# Reviewing a nanobody against a Nitrobacter BolA protein

The surface this nanobody covers is mostly helical, with nonpolar side chains lying among arginines and a loop arginine at one edge. It belongs to a BolA family transcriptional regulator from Nitrobacter sp. 62-13, and the sequence shown may be one domain of that protein.

Target: MSSHPTDFQGSVIDALREAIEQQIDNSQARVDGGGGHFNIDVTSPVFAGMSTLERQRLVYGAIAHLMRGDRPPVHAVDSLKTRTPAAS

Starting nanobody: QVQLQESGGGSVQAGGSLRLSCVASGSISEDNVVDWYRQAPGKQRELVAGIFSAPIPLYGDFVKGRFTISRDNAKNTVYLQMDSLKPEDTAVYYCAAGSIASLEGPPAYWGHGTQVTVSS

The two are predicted to dock like this:
């Protein structure tokens, strides 16, 4: 019997992407993974001038609601990358 | 609504260790992140480490491998274990807490700070 929660409508990948893109201005998130473990790569101009820690704190803040509670759909972020957009 | 009190600062020789504690009076909820900042004389305040309630520790690159942040929810306390200390770590260390809904701005709650001094 699967213990992975399915209360969440739609994919957890889509939920992660949407949460990040809604809270972090002008961001684009790429998410892959499953089974509660995900890799996240976020690009946003907001990250310019931020330290790596400040960037990570912003991303984890955006997705915190998906990681808490008794049966969260996200158990771990195995890789988190944050980028500024390429110079045009 | 949250008051923070740091302790555990002091003077230590380079290569030594200190453990900072941050005790919260009031509940630190799952809607908060707790951070350690530091400010050296003449420098801007900088984020050292942070921890979320699903205990997700985050660290700055300059402290990677030397500092460990942890929390004890039963005691409403967050710790910063600081090993292999260098003179460059000399600063006032502040505990801070903010709502996860307001992370783009500065934390809403700050402690008074504790001095850490590392002698060469």
């Amino acid at each position: 019997m699967s213990s992975h929660p399915t209360d969440f409508q739609g994919s957890v990948i889509d939920a992660l992407r949407e949460a990040i893109e809604q809270q972090i201005d002008n961001s684009q998130a790429r998410v892959d993974g499953g089974g509660g473990h995900f890799n996240i790569d976020v690009t946003s101009p907001v990250f310019a001038g931020m330290s790596t820690l400040e960037r990570q704190r912003l991303v984890y803040g955006a997705i915190a609601h998906l990681m808490r509670g008794d049966r969260p759909p996200v158990h771990a972020v195995d890789s988190l990358k944050t980028r500024t957009p390429a110079a045009s | 609504q949250v008051q923070l009190q740091e302790s555990g600062g002091g003077s230590v020789q380079a290569g030594g260790s200190l453990r900072l504690s941050c005790v919260a009076s009031g509940s630190i909820s799952e809607d908060n992140v707790v951070d350690w900042y530091r400010q050296a004389p003449g420098k801007q305040r900088e984020l050292v480490a942070g921890i979320f309630s699903a205990p997700i520790p985050l660290y700055g690159d300059f402290v990677k491998g030397r500092f460990t942040i942890s929390r004890d929810n039963a005691k409403n306390t967050v710790y910063l274990q600081m090993d292999s200390l260098k003179p460059e770590d000399t600063a006032v260390y502040y505990c801070a807490a903010g709502s996860i809904a307001s992370l783009e701005g500065p934390p809403a709650y700050w402690g008074h700070g504790t001095q850490v001094t590392v002698s060469s």

All structures and binding outcomes here are computer predictions, not measurements. Numbering is sequential along each chain, with no antibody scheme applied.

At the start, the binder's CDR2 and framework Leu47 lie along the target helix that runs through Leu53, Arg57 and Tyr60, while CDR3 reaches target Leu58. In CDR1, binder Asp35 pairs with target Arg57, and binder Glu30 and Asp31 pair with target Arg68. Each step changes one binder residue and is compared with the baseline, the best design up to that point.

## Step 1: Leu103 to Asn

Binder Leu103, in CDR3, rests against target Arg57, Leu58 and Gly61. Changing it to Asn brings a large predicted loss. The variant has no reliable bound arrangement, so its contacts cannot be read. A shorter, polar side chain probably covers this largely nonpolar patch poorly.

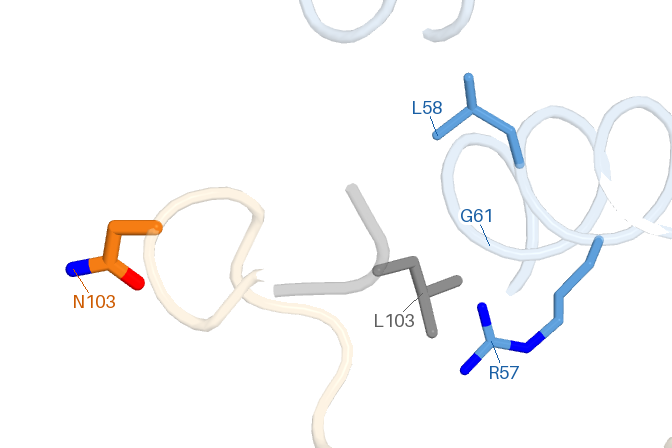
Leu103 to Asn, overlaid on the baseline pose, with the old side chain gray, the new one orange and target Arg57, Leu58 and Gly61 blue. In every panel, a dashed line is a polar contact in that particular model; the description keeps to bonds found in a majority of the models.

## Step 2: Leu103 to Pro

Pro replaces the same leucine over target Arg57, Leu58 and Gly61. The predicted loss is large, and the complex is again uncertain. Although nonpolar, proline lacks leucine's reach and may also distort the loop.

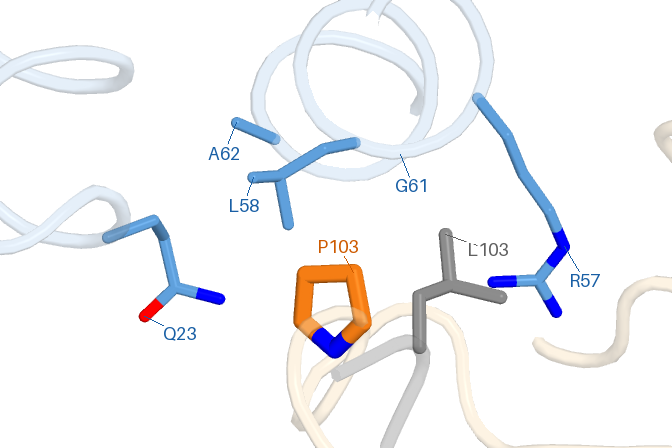
Leu103 to Pro, with target Gln23, Arg57, Leu58, Gly61 and Ala62.

## Step 3: Leu58 to Asn

The binder's own Leu58, in CDR2, contacts target Leu53, Gln56, Arg57 and Tyr60. With Asn here, the design takes a large predicted loss and finds no dependable placement. Burying an amide against this helix face probably costs hydration while giving up hydrophobic packing.

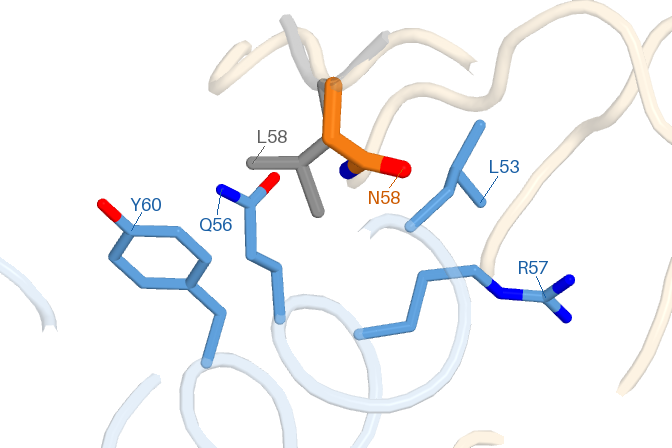
Binder Leu58 to Asn, with target Leu53, Gln56, Arg57 and Tyr60.

## Step 4: Pro107 to Thr

Binder Pro107, in CDR3, only grazes target Arg57. Thr in its place gives a large predicted loss, leaving the binding mode unresolved. So light a contact hardly explains this; the proline may instead hold CDR3 in shape.

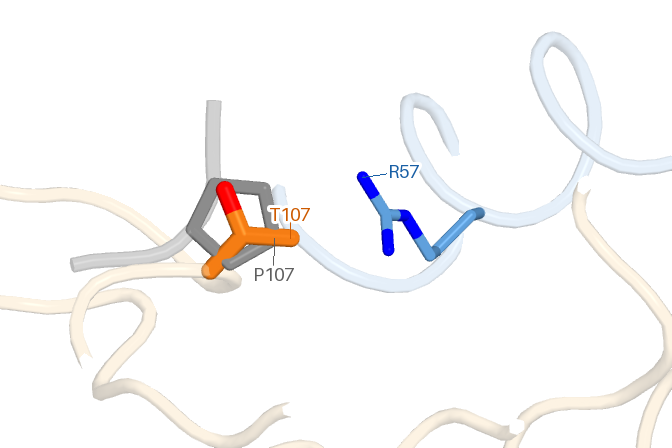
Pro107 to Thr, with target Arg57.

## Step 5: Ala101 to Leu

Binder Ala101, also in CDR3, has no lasting contact with the target. Leu yields a predicted gain and joins the baseline. The longer side chain just brushes target Gln23, which may extend the interface, though the contact is too faint to be a firm explanation.

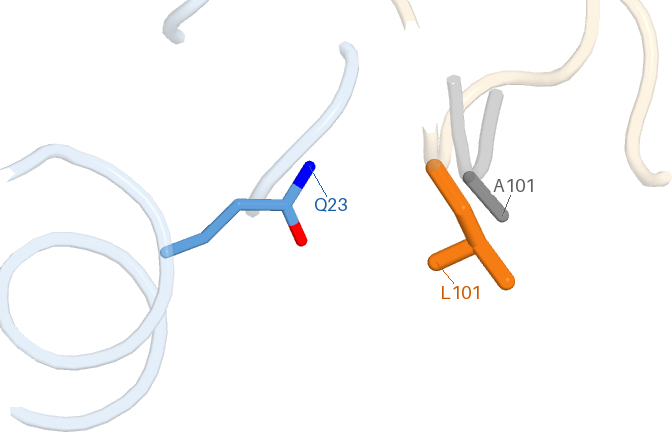
Ala101 to Leu, with target Gln23.

## Step 6: Asp31 to Met

Binder Asp31, in CDR1, forms a salt bridge with target Arg68. Substituting Met leads to a predicted loss, so Asp stays.

Met31 makes no persistent contact, and binder Glu30 loses its packing and backbone hydrogen bond with Arg68. Binder Ile100 also loses a backbone hydrogen bond to target Gln23. In exchange, binder Ser53 hydrogen-bonds to Arg68 and Leu103 meets target Gly61. Without a polar partner at position 31, the arginine seems less well held against CDR1.

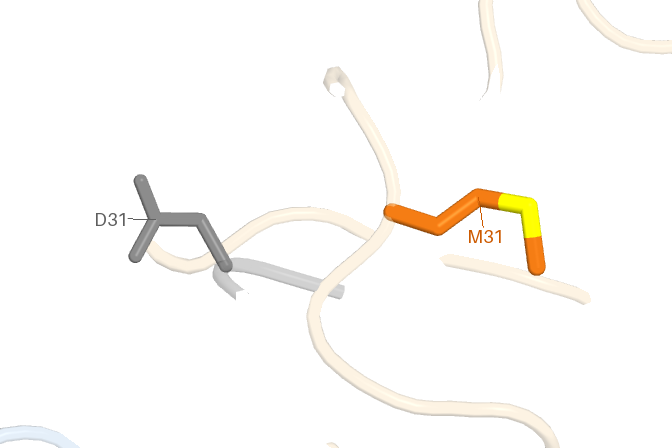
Asp31 to Met, with the old binder overlaid on the new pose and no target residue near enough to draw.

## Step 7: Ser99 to His

Binder Ser99, in CDR3, does not steadily touch the target. The change to His is a predicted gain and is carried forward with Leu101.

His99 makes no steady contact either. However, binder Leu101 now packs against target Gln23, while the backbone of Ile100 gives up its hydrogen bond to that residue. The benefit may be indirect, arising from a shift in the loop.

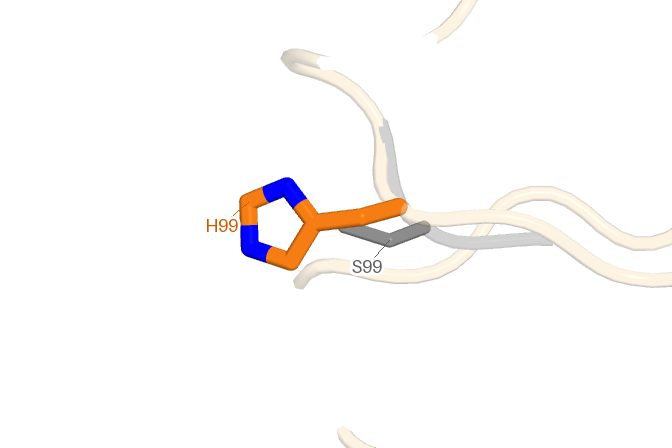
Ser99 to His, with no target residue near enough to draw.

## Step 8: Asp31 to Asn

Asn removes the charge from binder Asp31, the salt-bridge partner of target Arg68. Predicted binding is essentially unchanged, and the baseline keeps Asp. Asn31 hydrogen-bonds to Arg68, suggesting that a polar contact, which Met could not offer, is enough here.

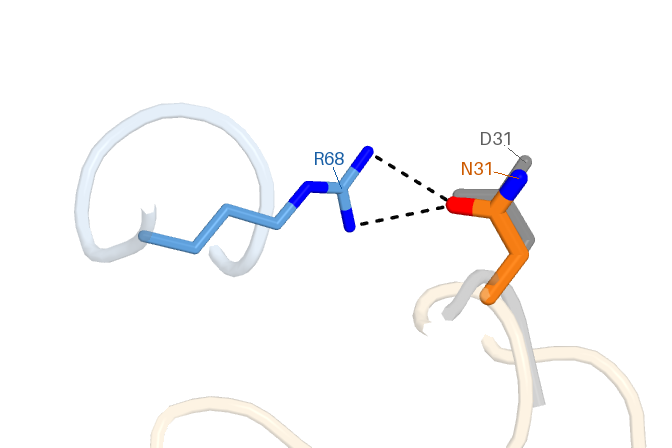
Asp31 to Asn, with target Arg68.

## Step 9: Leu103 to Met

In the current baseline, binder Leu103 lies against target Arg57 and Leu58. Met produces a predicted loss and is set aside.

It keeps Arg57 but trades target Leu58 for Gly61. Binder Ile100 picks up target Ala64, while binder Glu104 leaves target Val46. The flexible, unbranched chain is nonpolar but apparently fits less snugly than leucine.

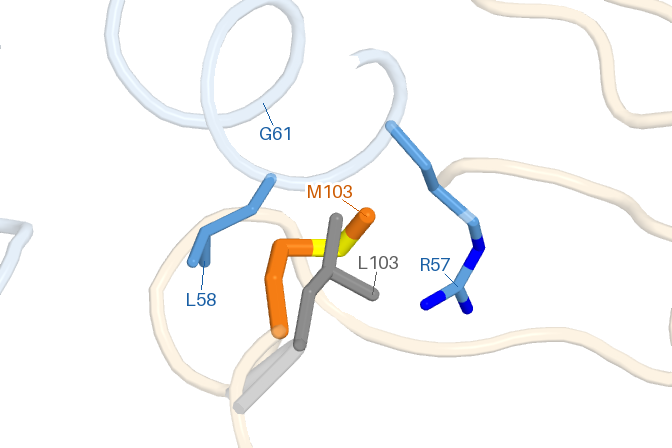
Leu103 to Met, with target Arg57, Leu58 and Gly61.

## Step 10: Leu103 to Ile

Ile moves the branch in binder Leu103 closer to the backbone, at the site touching target Arg57 and Leu58. A large predicted loss follows.

Ile103 retains both partners, but other contacts slip. Binder Asp35 stops packing on Arg57, Leu101 loses its backbone hydrogen bond to target Gln23, and Glu104 parts from target Val46. The altered branching may force the loop to sit differently.

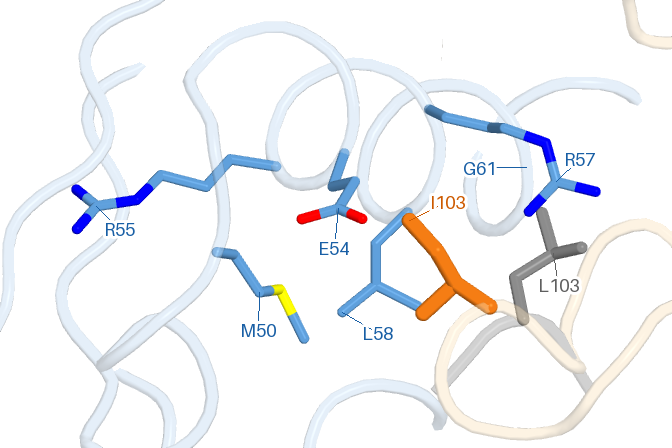
Leu103 to Ile, with target Met50, Glu54, Arg55, Arg57, Leu58 and Gly61.

## Step 11: Leu103 to Gln

Gln puts a long polar side chain where binder Leu103 meets target Arg57 and Leu58. The result is a large predicted loss.

Gln103 still touches Leu58 but leaves Arg57, and it hydrogen-bonds to the backbone of target Gln23. Binder Leu101 loses its backbone bond to Gln23, and Ile100 loses target Gly61. Binder Glu104 does move away from the like charge of target Asp25, but neither this nor the new bond appears to repay the lost packing.

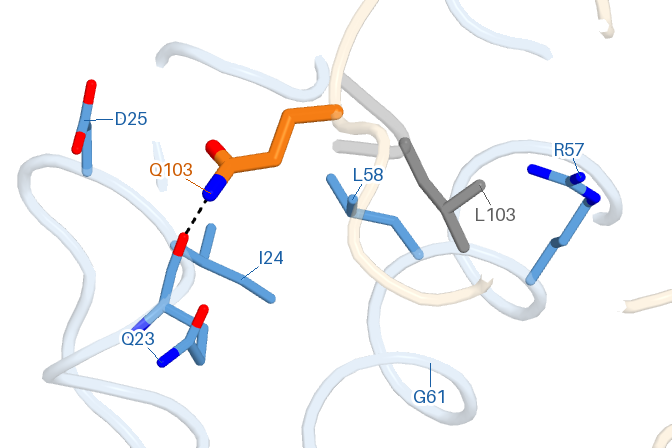
Leu103 to Gln, with target Gln23, Ile24, Asp25, Arg57, Leu58 and Gly61.

## Step 12: Asp35 to Glu

Binder Asp35 both packs against target Arg57 and forms a salt bridge with it. Lengthening it to Glu causes a predicted loss, so Asp remains.

Glu35 preserves both interactions, and the backbone of binder Leu103 gains a hydrogen bond to Arg57. Yet Leu103 leaves target Leu58, binder Glu30 loses its salt bridge with target Arg68, and Leu101 loses its backbone bond to target Gln23. The extra methylene probably nudges the two proteins out of register.

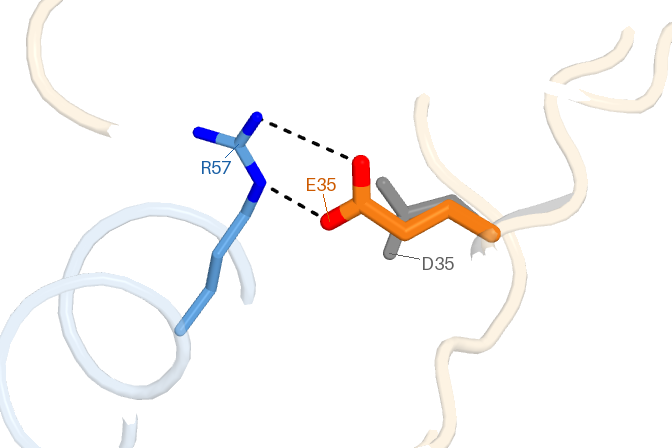
Asp35 to Glu, with target Arg57.

## Step 13: Leu103 to Ala

Ala trims binder Leu103, with its contacts to target Arg57 and Leu58, to a methyl group. This is a large predicted loss, with no trustworthy docked structure. Together with the other changes here, it suggests that the site needs leucine's size and shape as well as its nonpolar character.

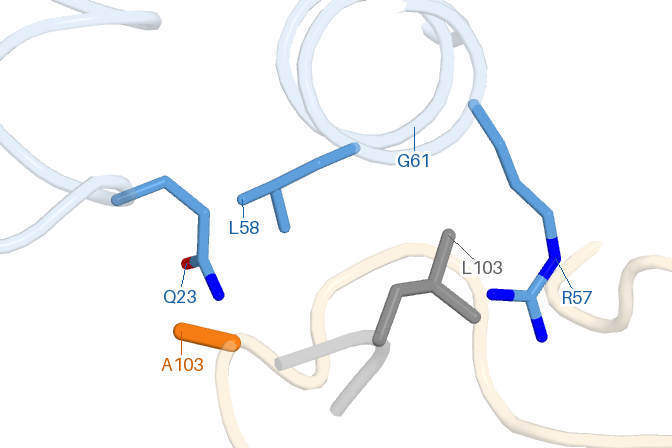
Leu103 to Ala, overlaid on the baseline pose, with target Gln23, Arg57, Leu58 and Gly61.

## Step 14: Leu101 to Val

Binder Leu101 packs against target Gln23 and hydrogen-bonds to it through its backbone. Val leaves predicted binding about level, and Leu is retained. Val101 still packs on Gln23, while the backbone bond passes to binder Ile100. This edge seems to accept either branched side chain.

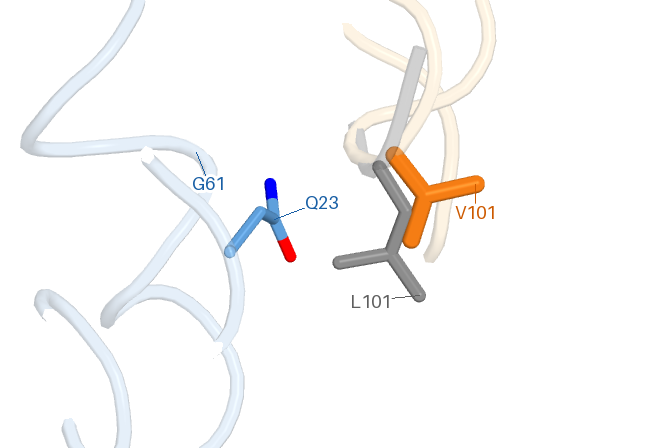
Leu101 to Val, with target Gln23 and Gly61.

## Step 15: Gly98 to Ala

Binder Gly98, at the base of CDR3, has no regular contact with the target. Adding a methyl group brings a predicted gain, and Ala enters the baseline. Ala98 only skims target Arg57, so the benefit may owe more to restricting a flexible backbone than to direct packing.

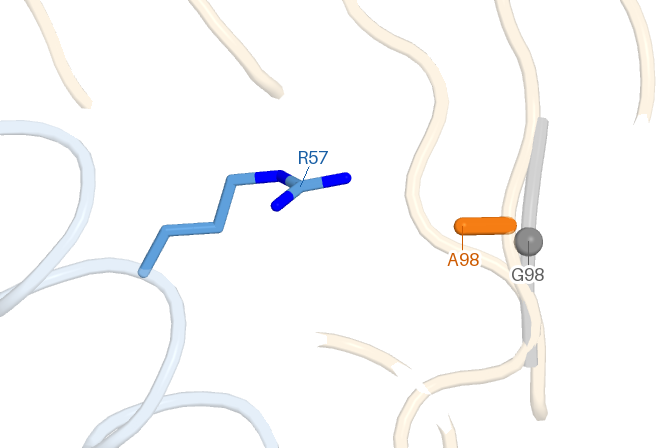
Gly98 to Ala, with target Arg57.

## Step 16: Asp31 to Asn

With Ala98 in place, Asn again replaces binder Asp31, which still forms its salt bridge with target Arg68. No appreciable predicted gain or loss results, and Asp stays. As before, Asn31 supplies a hydrogen bond that seems to stand in for the charge pair.

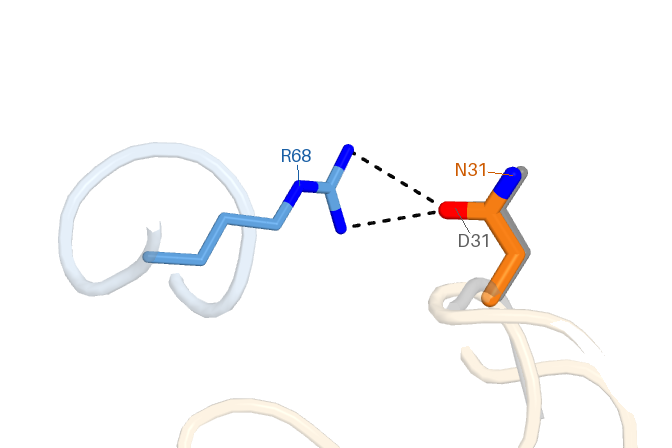
Asp31 to Asn, with target Arg68.

## The resulting design

The best design carries Gly98 to Ala, Ser99 to His and Ala101 to Leu, all in CDR3. It shows a large predicted gain over the start, and its interface is modelled with confidence.

Final nanobody: QVQLQESGGGSVQAGGSLRLSCVASGSISEDNVVDWYRQAPGKQRELVAGIFSAPIPLYGDFVKGRFTISRDNAKNTVYLQMDSLKPEDTAVYYCAAAHILSLEGPPAYWGHGTQVTVSS

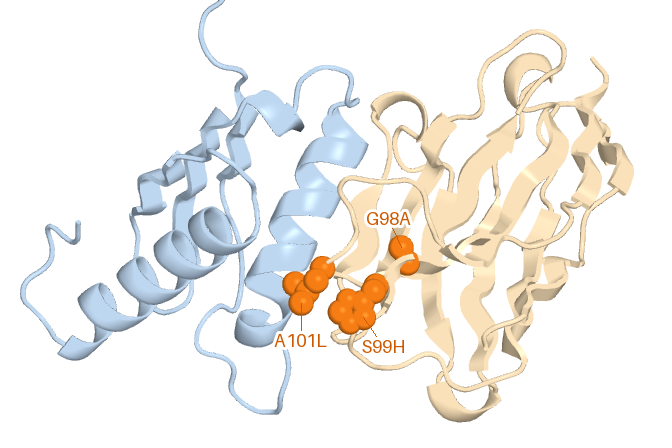
The final complex, with the target pale blue, the binder pale orange and the side chains that differ from the start as orange spheres.

## What this target wants

The predictions favor nonpolar packing on the helix around target Arg57. Binder Leu103 covers Arg57 and target Leu58, and every replacement tried there, even Ile or Met, gives a predicted loss. Binder Leu58 covers target Leu53, Gln56, Arg57 and Tyr60, and does not tolerate Asn. Binder Leu47, Phe52 and Ile56 complete this face, but their importance is untested.

The target's arginines are best met with short polar side chains. Binder position 35 favors Asp over Glu opposite Arg57, while position 31, working beside Glu30, takes Asp or Asn opposite Arg68.

In CDR3, the predictions favor Leu or Val at 101 against target Gln23, along with Ala98, His99 and Pro107, which probably act through loop shape. They argue against replacing Leu103, putting Asn at binder position 58 or Met at 31, lengthening Asp35, or assuming that a lightly contacting residue such as Pro107 is free to change.